Designing a nanobody against a DUF3572 protein

A lone tryptophan sits on a helix of the target, a DUF3572 domain-containing protein from Rhodospirillales, among aliphatic side chains with charged residues nearby.

Target sequence: MHDTMLSPASAEVTALRALAWLVTDQDRAMRFLALTGCDSQTLRQRAGEAEVLGAVLDFLLDDESALLAFADEVDLPAQSVALARHALPGALRR

Starting nanobody (VHH): QVQLVESGGGLVQPGRSLRLSCAASGYISDGDVMAWYRQAPGKQRELVASILEDFIAVYADSVKGRFTISRDNGKNTVYLQMNSLKPEDTAVYYCNVVGKGYWGQGTQVTVSS

This is the structural model for those sequences.
């Protein structure tokens, strides 16, 4: 784990890529907004915040089908998403 | 395929500013994350700033509050405004589309008295 930990900045970039992927599908985007209680305006204003980016990764980690689809799209091991989540705020509470 | 050309580097004194530009040739999707990286001699390349669309930006802790990434005409030019430069910012700066793997020659930034 220590040898494969992502820097916070790299973890945030992984989360940005996940956000970009998430919003390309209206059903995924609507589920994310509903689960987090955000509206689209709040997401737009806060999307660069580490807490919001962590929530994006949590959404993928709680949905195996979405996680695998994202990982395949960006050609990353699905485990990279978990590593990125671990490097962002709030990981220990989950 | 995207070709990326960095420019705007130079030699400046500590506390001064530089603005780097990254011109992309070829298609860059709105969903692509554009990023600036830097590499000092003998060190690994590190992520400095990244941007999705023209407004969702994240930064390395070492540059927060000093550097600003921006993107023009939707996607074909990316900028890095570097204020309050320090000697530790000395590096070759590269831009890239995250995950695409093509690196240009970069642009040298040297901050020294």
């Amino acid at each position: 784990m220590h040898d494969t930990m992502l820097s916070p900045a790299s973890a945030e970039v992984t989360a940005l890529r996940a956000l970009a992927w998430l919003v390309t599908d209206q059903d995924r985007a609507m589920r994310f907004l509903a689960l987090t209680g955000c509206d689209s305006q709040t997401l737009r204003q806060r999307a660069g915040e580490a807490e919001v980016l962590g929530a994006v990764l949590d959404f993928l980690l709680d949905d195996e089908s979405a996680l695998l689809a994202f990982a395949d799209e960006v050609d990353l091991p699905a485990q990279s998403v978990a590593l990125a989540r671990h490097a962002l705020p709030g990981a220990l509470r989950r | 395929q995207v070709q990326l050309v960095e420019s705007g580097g130079g030699l400046v004194q500590p506390g001064r500013s530089l603005r780097l530009s990254c011109a992309a040739s070829g298609y860059i999707s709105d969903g692509d994350v554009m990023a600036w990286y830097r590499q000092a001699p003998g060190k690994q390349r590190e992520l400095v700033a990244s941007i999705l669309e023209d407004f969702i930006a994240v930064y390395a802790d070492s540059v927060k509050g000093r550097f600003t990434i921006s993107r023009d005409n939707g996607k074909n030019t990316v900028y890095l405004q570097m204020n309050s430069l320090k000697p530790e910012d000395t590096a070759v700066y590269y831009c890239n589309v995250v995950g695409k793997g093509y690196w240009g020659q970069g642009t040298q930034v040297t901050v020294s008295s």

All structures and binding effects here are predicted, not measured. Numbering runs sequentially along each chain, without an antibody scheme. Every swap is in the binder, and each trial is made on and compared with the reference, the best design so far.

Trial 1 makes G31N in CDR1, F55D in CDR2 and V98L in CDR3, the three binding loops. The starting design has no reliable pose, so its contacts are unknown. These swaps are predicted to impair binding, and are dropped. The variant cannot be placed reliably either, so contacts offer no explanation.

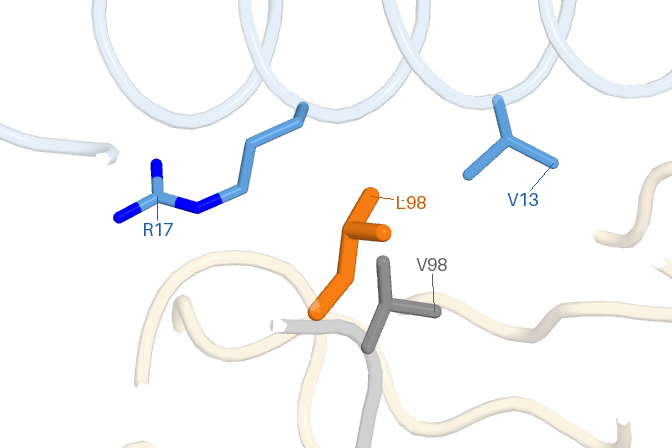
V98L near target Val13 and Arg17, with the old side chain gray, the new one orange and target residues blue. These views use one predicted model apiece and draw its polar contacts as dashes; the description keeps to bonds found in a majority of the models.

Trial 2 combines D30S and G31N in CDR1 with G101D in CDR3, again with no known starting contacts. With these installed, the nanobody is predicted to be a superior binder, and it becomes the reference. A pose emerges in which Asn31 grazes target Ala20 and Thr24. Ser30 and Asp101 make no lasting contact, so the source of the gain is unclear.

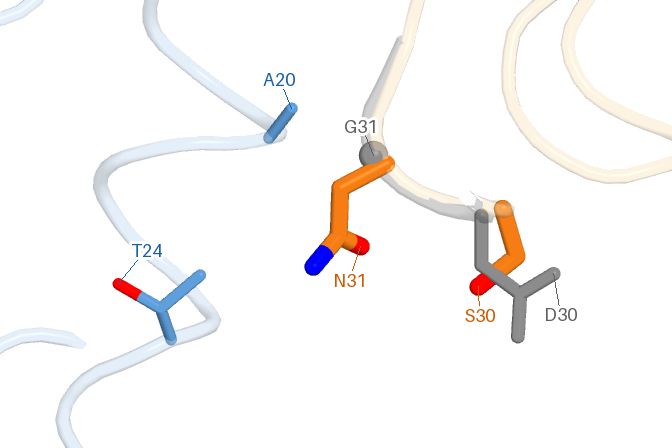
G31N and D30S beside target Ala20 and Thr24.

Trial 3 makes N31I, E53P in CDR2, and V98L. Asn31 has only its light touch, Glu53 has no steady partner, and Val98 rests on target Val13 and Arg17. As a result of the swaps, predicted affinity increases greatly, and all three carry forward.

The pose shifts. Ile31 lies against target Trp21, Thr24 and Glu73, Pro53 covers target Ala20 and Thr24, and Leu98 adds target Leu16 to the valine's partners. Binder Asp54 gains a salt bridge and a backbone hydrogen bond to target Arg44, which binder Ile56 also meets, while binder Val33 and Leu47 lose their packing. Nonpolar side chains covering a largely nonpolar helix face likely explain the gain, though no single swap can take the credit.

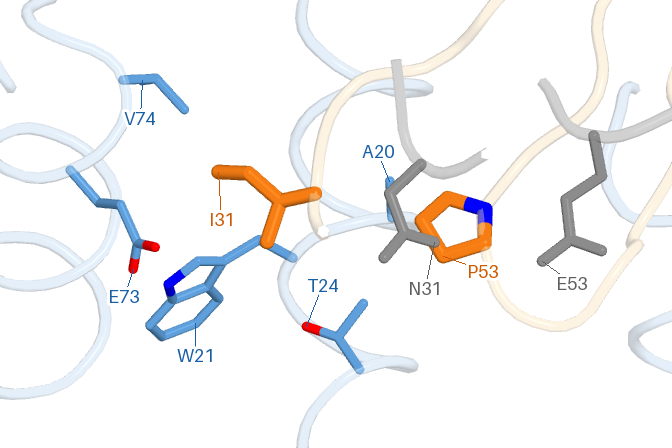
N31I and E53P with target Ala20, Trp21, Thr24 and Glu73.

Trial 4 makes F55D, L98Y and, also in CDR3, K100W. Phe55 brushes target Arg44, Leu98 sits on target Val13, Leu16 and Arg17, and Lys100 is near that arginine's like charge. The expected effect on affinity is strongly detrimental, so the reference stands. Tyr98 keeps the same partners, but Asp55 and Trp100 find none. Binder Ile31 loses target Trp21, which may outweigh both the relieved repulsion and some new CDR2 packing.

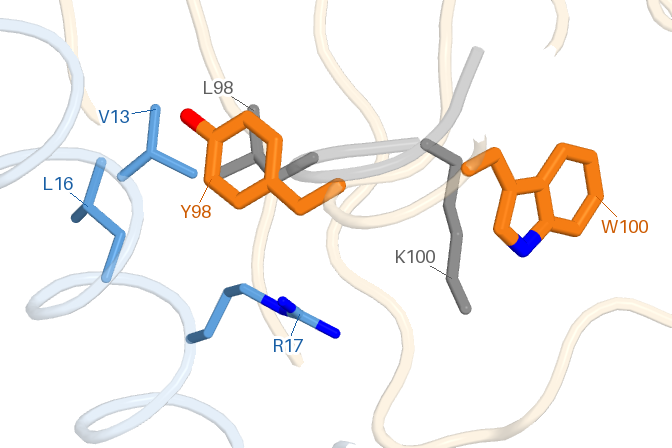
L98Y and K100W with target Val13, Leu16 and Arg17.

Trial 5 makes I31V and V33Y in CDR1, and S50F in CDR2. Ile31 contacts target Trp21, Thr24 and Glu73, Val33 skims target Leu16, Arg17 and Ala20, and Ser50 just reaches Leu16. As long as these swaps are included, the binder is expected to fall far short of the reference. No dependable pose remains, perhaps because two aromatic rings crowd spaces that held small residues.

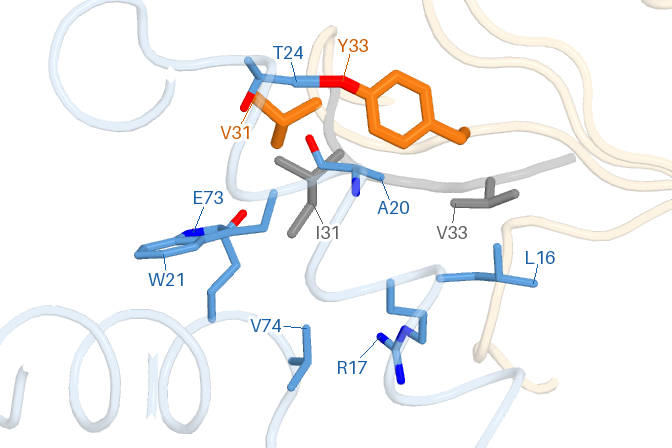
I31V and V33Y with target Leu16, Arg17, Ala20 and Trp21.

Trial 6 pairs P53H with L98D, replacing the proline on target Ala20 and Thr24 and the leucine on target Val13, Leu16 and Arg17. The pair is expected to impair binding severely. The binder's placement becomes uncertain. Aspartate might seem a match for Arg17, but burying a charge against valine and leucine is likely costly.

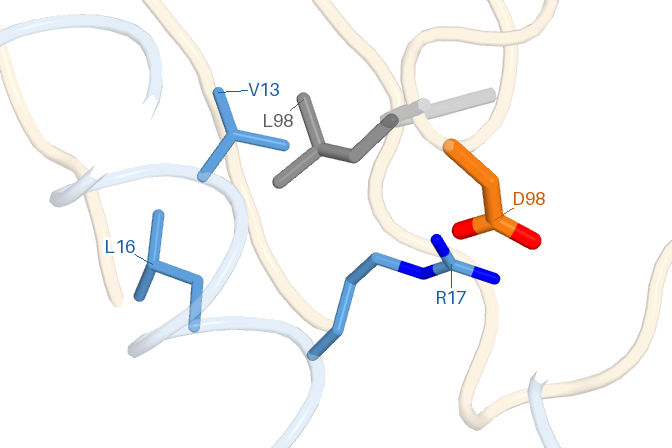
L98D with target Val13, Leu16 and Arg17.

Trial 7 makes V33I, P53E and L98I, changing those same two packing residues and the lightly engaged Val33. With these installed, the nanobody is predicted to be a far inferior binder. It has no trustworthy pose. Glutamate may suit the proline's spot poorly, and isoleucine, branched nearer the backbone, may not fit where leucine does.

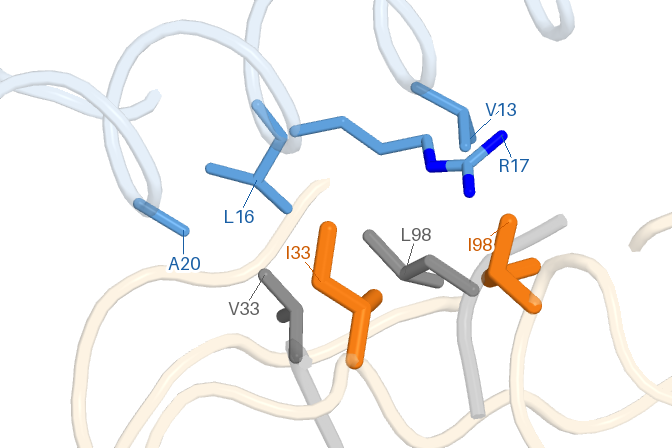
L98I and V33I with target Val13, Leu16, Arg17 and Ala20.

Trial 8 makes S30V, I31P and L52R. Ser30 grazes target Thr24, Ile31 leans on the patch around target Trp21, and Leu52 in CDR2 covers target Leu19 and Ala20. As a result of the swaps, computed affinity decreases sharply. No clear pose survives. Proline could distort CDR1, and arginine brings charge to a nonpolar spot.

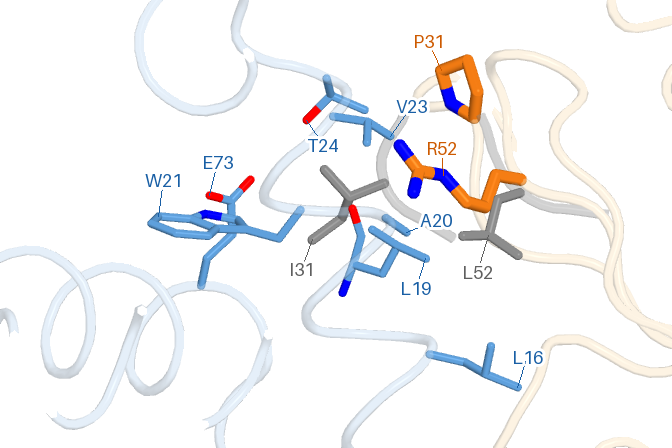
I31P and L52R laid onto the reference pose, with target Leu19, Ala20 and Trp21.

Trial 9 pairs I31D with D54E. Ile31 touches target Trp21, Thr24 and Glu73, while Asp54 bonds to target Arg44. The modelled effect on affinity is detrimental. Asp31 packs only against Thr24 and sits near the like charge of Glu73. Glu54 keeps the backbone hydrogen bond and reaches target Val23, but lacks the salt bridge. Lost packing and acid facing acid are plausible causes.

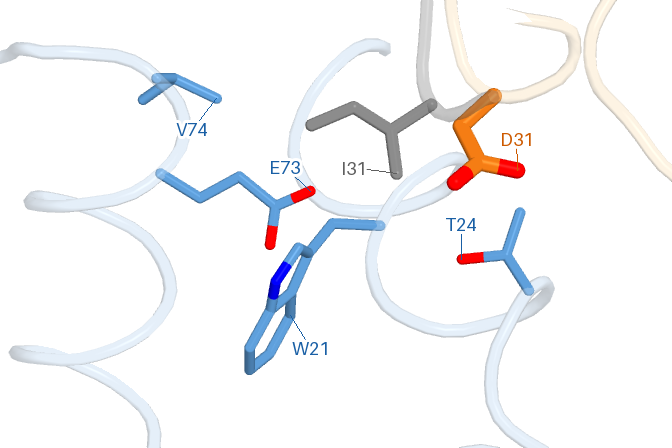
I31D with target Trp21, Thr24, Glu73 and Val74.

Trial 10 makes L52Y and L98E. The first leucine covers target Leu19 and Ala20, the second target Val13, Leu16 and Arg17. With both swaps included, the binder is predicted to underperform the reference badly. It no longer docks convincingly, possibly because tyrosine is too bulky or glutamate too polar for these surfaces.

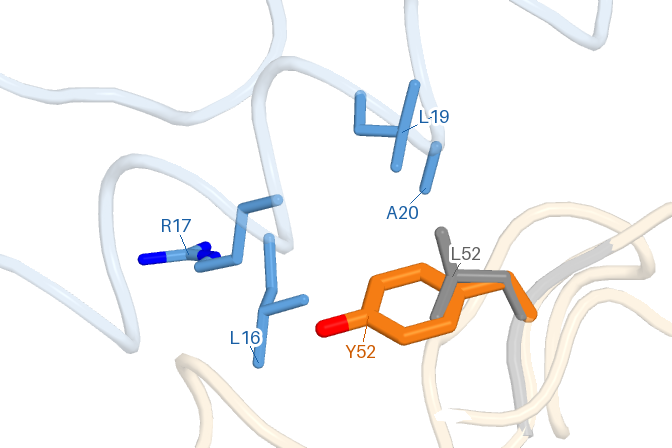
L52Y laid onto the reference pose, with target Leu16, Arg17, Leu19 and Ala20.

Trial 11 makes D54L and F55D. Asp54 holds target Arg44 by a salt bridge and a backbone hydrogen bond, and Phe55 brushes it. The pair is predicted to improve binding, and joins the reference. Leu54 keeps the hydrogen bond without the salt bridge, and Asp55 only grazes Arg44. These contacts don't explain the gain, but they suggest the salt bridge is dispensable.

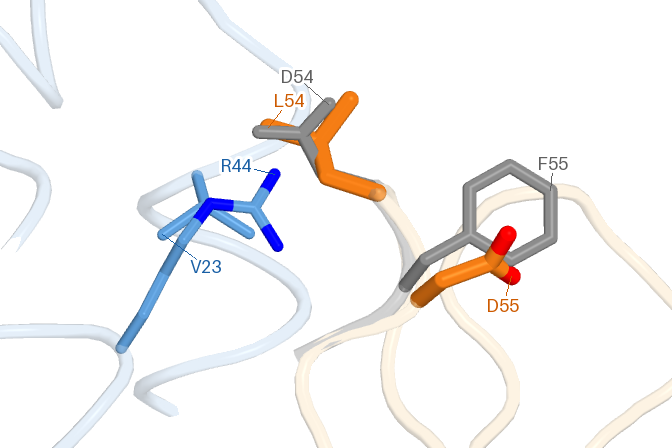
D54L and F55D with target Val23 and Arg44.

Trial 12 makes I31V and, in CDR3, G99S. Ile31 spans target Trp21, Thr24 and Glu73, and Gly99 lightly touches target Val13 and Arg17. With these installed, the nanobody is expected to prove an inferior binder. The shorter Val31 misses Glu73. Ser99 packs against Arg17 and hydrogen bonds to it, but binder Leu98 loses that arginine. The new bond apparently fails to repay the lost packing.

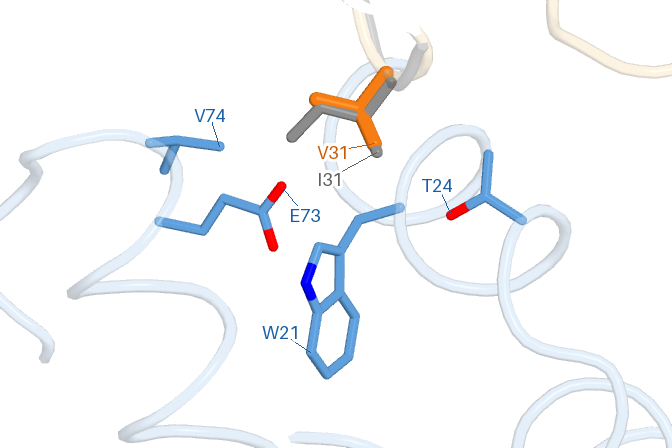
I31V with target Trp21, Thr24, Glu73 and Val74.

Trial 13 makes V33W, P53V and G99Y. Val33 and Gly99 skim the helix around target Arg17, while Pro53 rests on target Ala20 and Thr24. Predicted affinity decreases steeply as a result. The pose becomes unreliable, and a reasonable guess is that the large rings lack room.

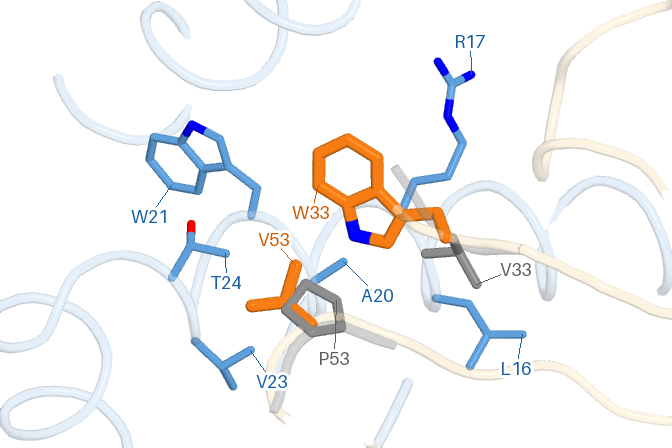
P53V and V33W laid onto the reference pose, with target Leu16, Arg17, Ala20 and Thr24.

Trial 14 makes I31R, L52M and P53E, at residues that together cover target Leu19, Ala20, Trp21, Thr24 and Glu73. The expected effect on affinity is detrimental. Arg31 keeps the isoleucine's partners and adds a salt bridge to Glu73, and Met52 keeps the leucine's. Glu53 retains Thr24 but loses Ala20, making it a suspect, though the swaps cannot be separated.

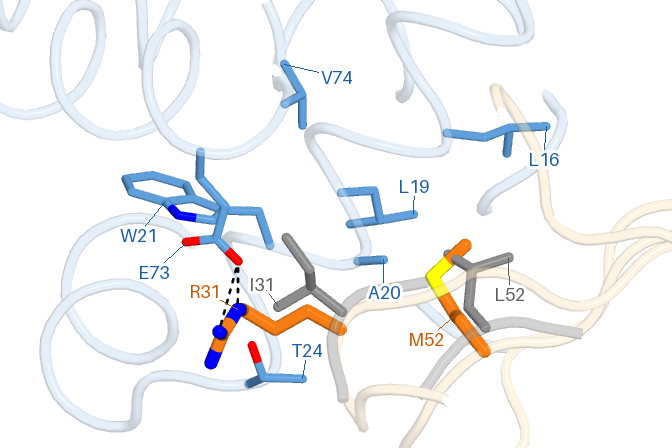
I31R and L52M with target Leu19, Ala20, Trp21 and Glu73.

Trial 15 makes S50T, L54F and A57V, all in CDR2. Ser50 grazes target Leu16, Leu54 has its backbone bond to target Arg44, and Ala57 just reaches Arg44. As long as these swaps are included, the binder is predicted to trail the reference. Thr50 now presses on Leu16, Phe54 adds target Val23, and Val57 stays marginal. The added contacts don't account for the decline.

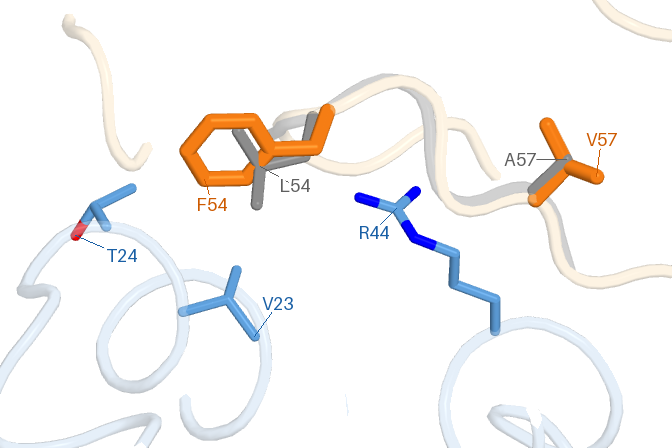
L54F and A57V with target Val23, Thr24 and Arg44.

Trial 16 makes P53F, L54E and G99W. Pro53 sits on target Ala20 and Thr24, Leu54 bonds to target Arg44, and Gly99 skims target Val13 and Arg17. These swaps are expected to impair binding greatly. The pose shifts, with Trp99 against target Thr14, Arg17, Val74 and Leu76, Phe53 on Arg44, and Glu54 unengaged. Binder Ile31 loses target Trp21 and Glu73, and binder Ile56 loses target Val23. Accommodating the rings seems to cost established contacts.

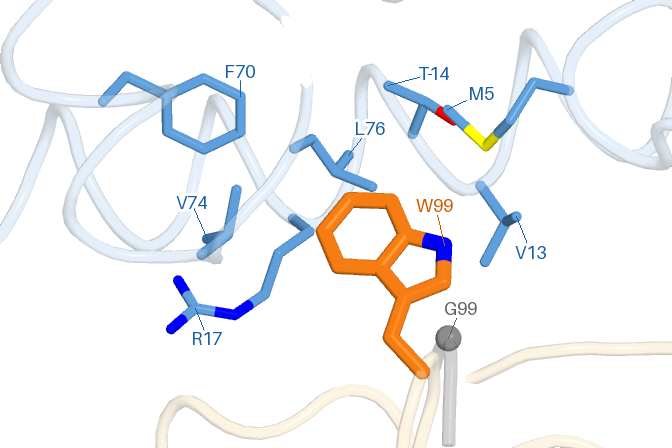
G99W with target Thr14, Arg17, Val74 and Leu76.

Trial 17 makes S30A, L54F and L98I. Ser30 brushes target Thr24, Leu54 bonds to target Arg44, and Leu98 covers target Val13, Leu16 and Arg17. With these installed, the nanobody is modelled as an inferior binder. Ala30 touches as lightly as serine does. Phe54 gains target Val23 while binder Ile56 loses it, and Ile98 misses Leu16. Either loss could be responsible.

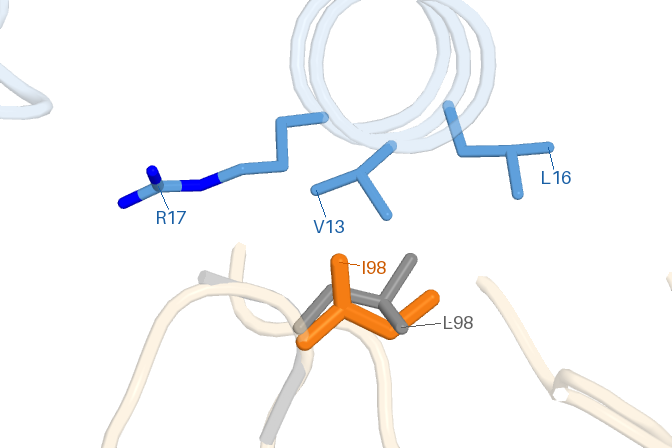
L98I with target Val13, Leu16 and Arg17.

The best design overall comes from trial 11. It differs from the start by D30S, G31I, E53P, D54L, F55D, V98L and G101D, and is predicted to bind far better, through a confidently modelled interface.

Final sequence: QVQLVESGGGLVQPGRSLRLSCAASGYISSIDVMAWYRQAPGKQRELVASILPLDIAVYADSVKGRFTISRDNGKNTVYLQMNSLKPEDTAVYYCNVLGKDYWGQGTQVTVSS

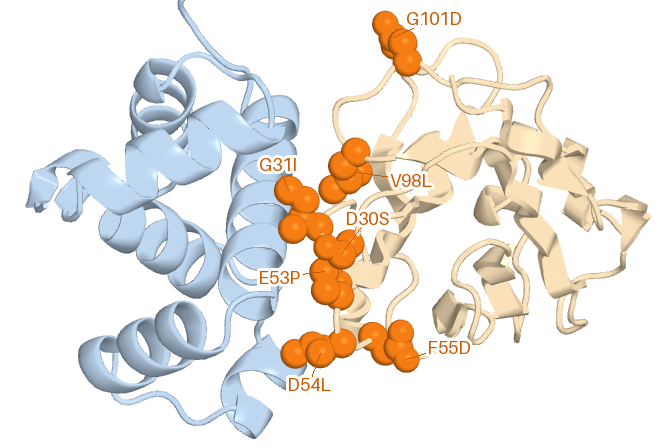
The whole final complex, with the target pale blue, the binder pale orange and side chains that differ from the start as orange spheres.

Against this target, the predictions favor medium-sized nonpolar side chains along the helix face. That means binder Ile31 on target Trp21, Thr24 and Glu73, binder Leu52 and Pro53 around target Ala20, and binder Leu98 on target Val13, Leu16 and Arg17. Binder Leu54 supplies a backbone hydrogen bond to target Arg44, with no salt bridge needed. Two unvaried binder residues complete the interface: Ile56 on target Val23 and Arg44, and Val58 on target Leu16, Ala47 and Gly48.

The predictions disfavor designs with charge at binder positions 31, 52, 53 or 98, aromatic rings at 33, 50, 52 to 54, 98 or 99, and even valine at 31 or isoleucine at 98. Since the swaps come in groups, these are patterns and not isolated effects. Overall, the models favor preserving the aliphatic packing over trading it for an extra polar bond or a larger side chain.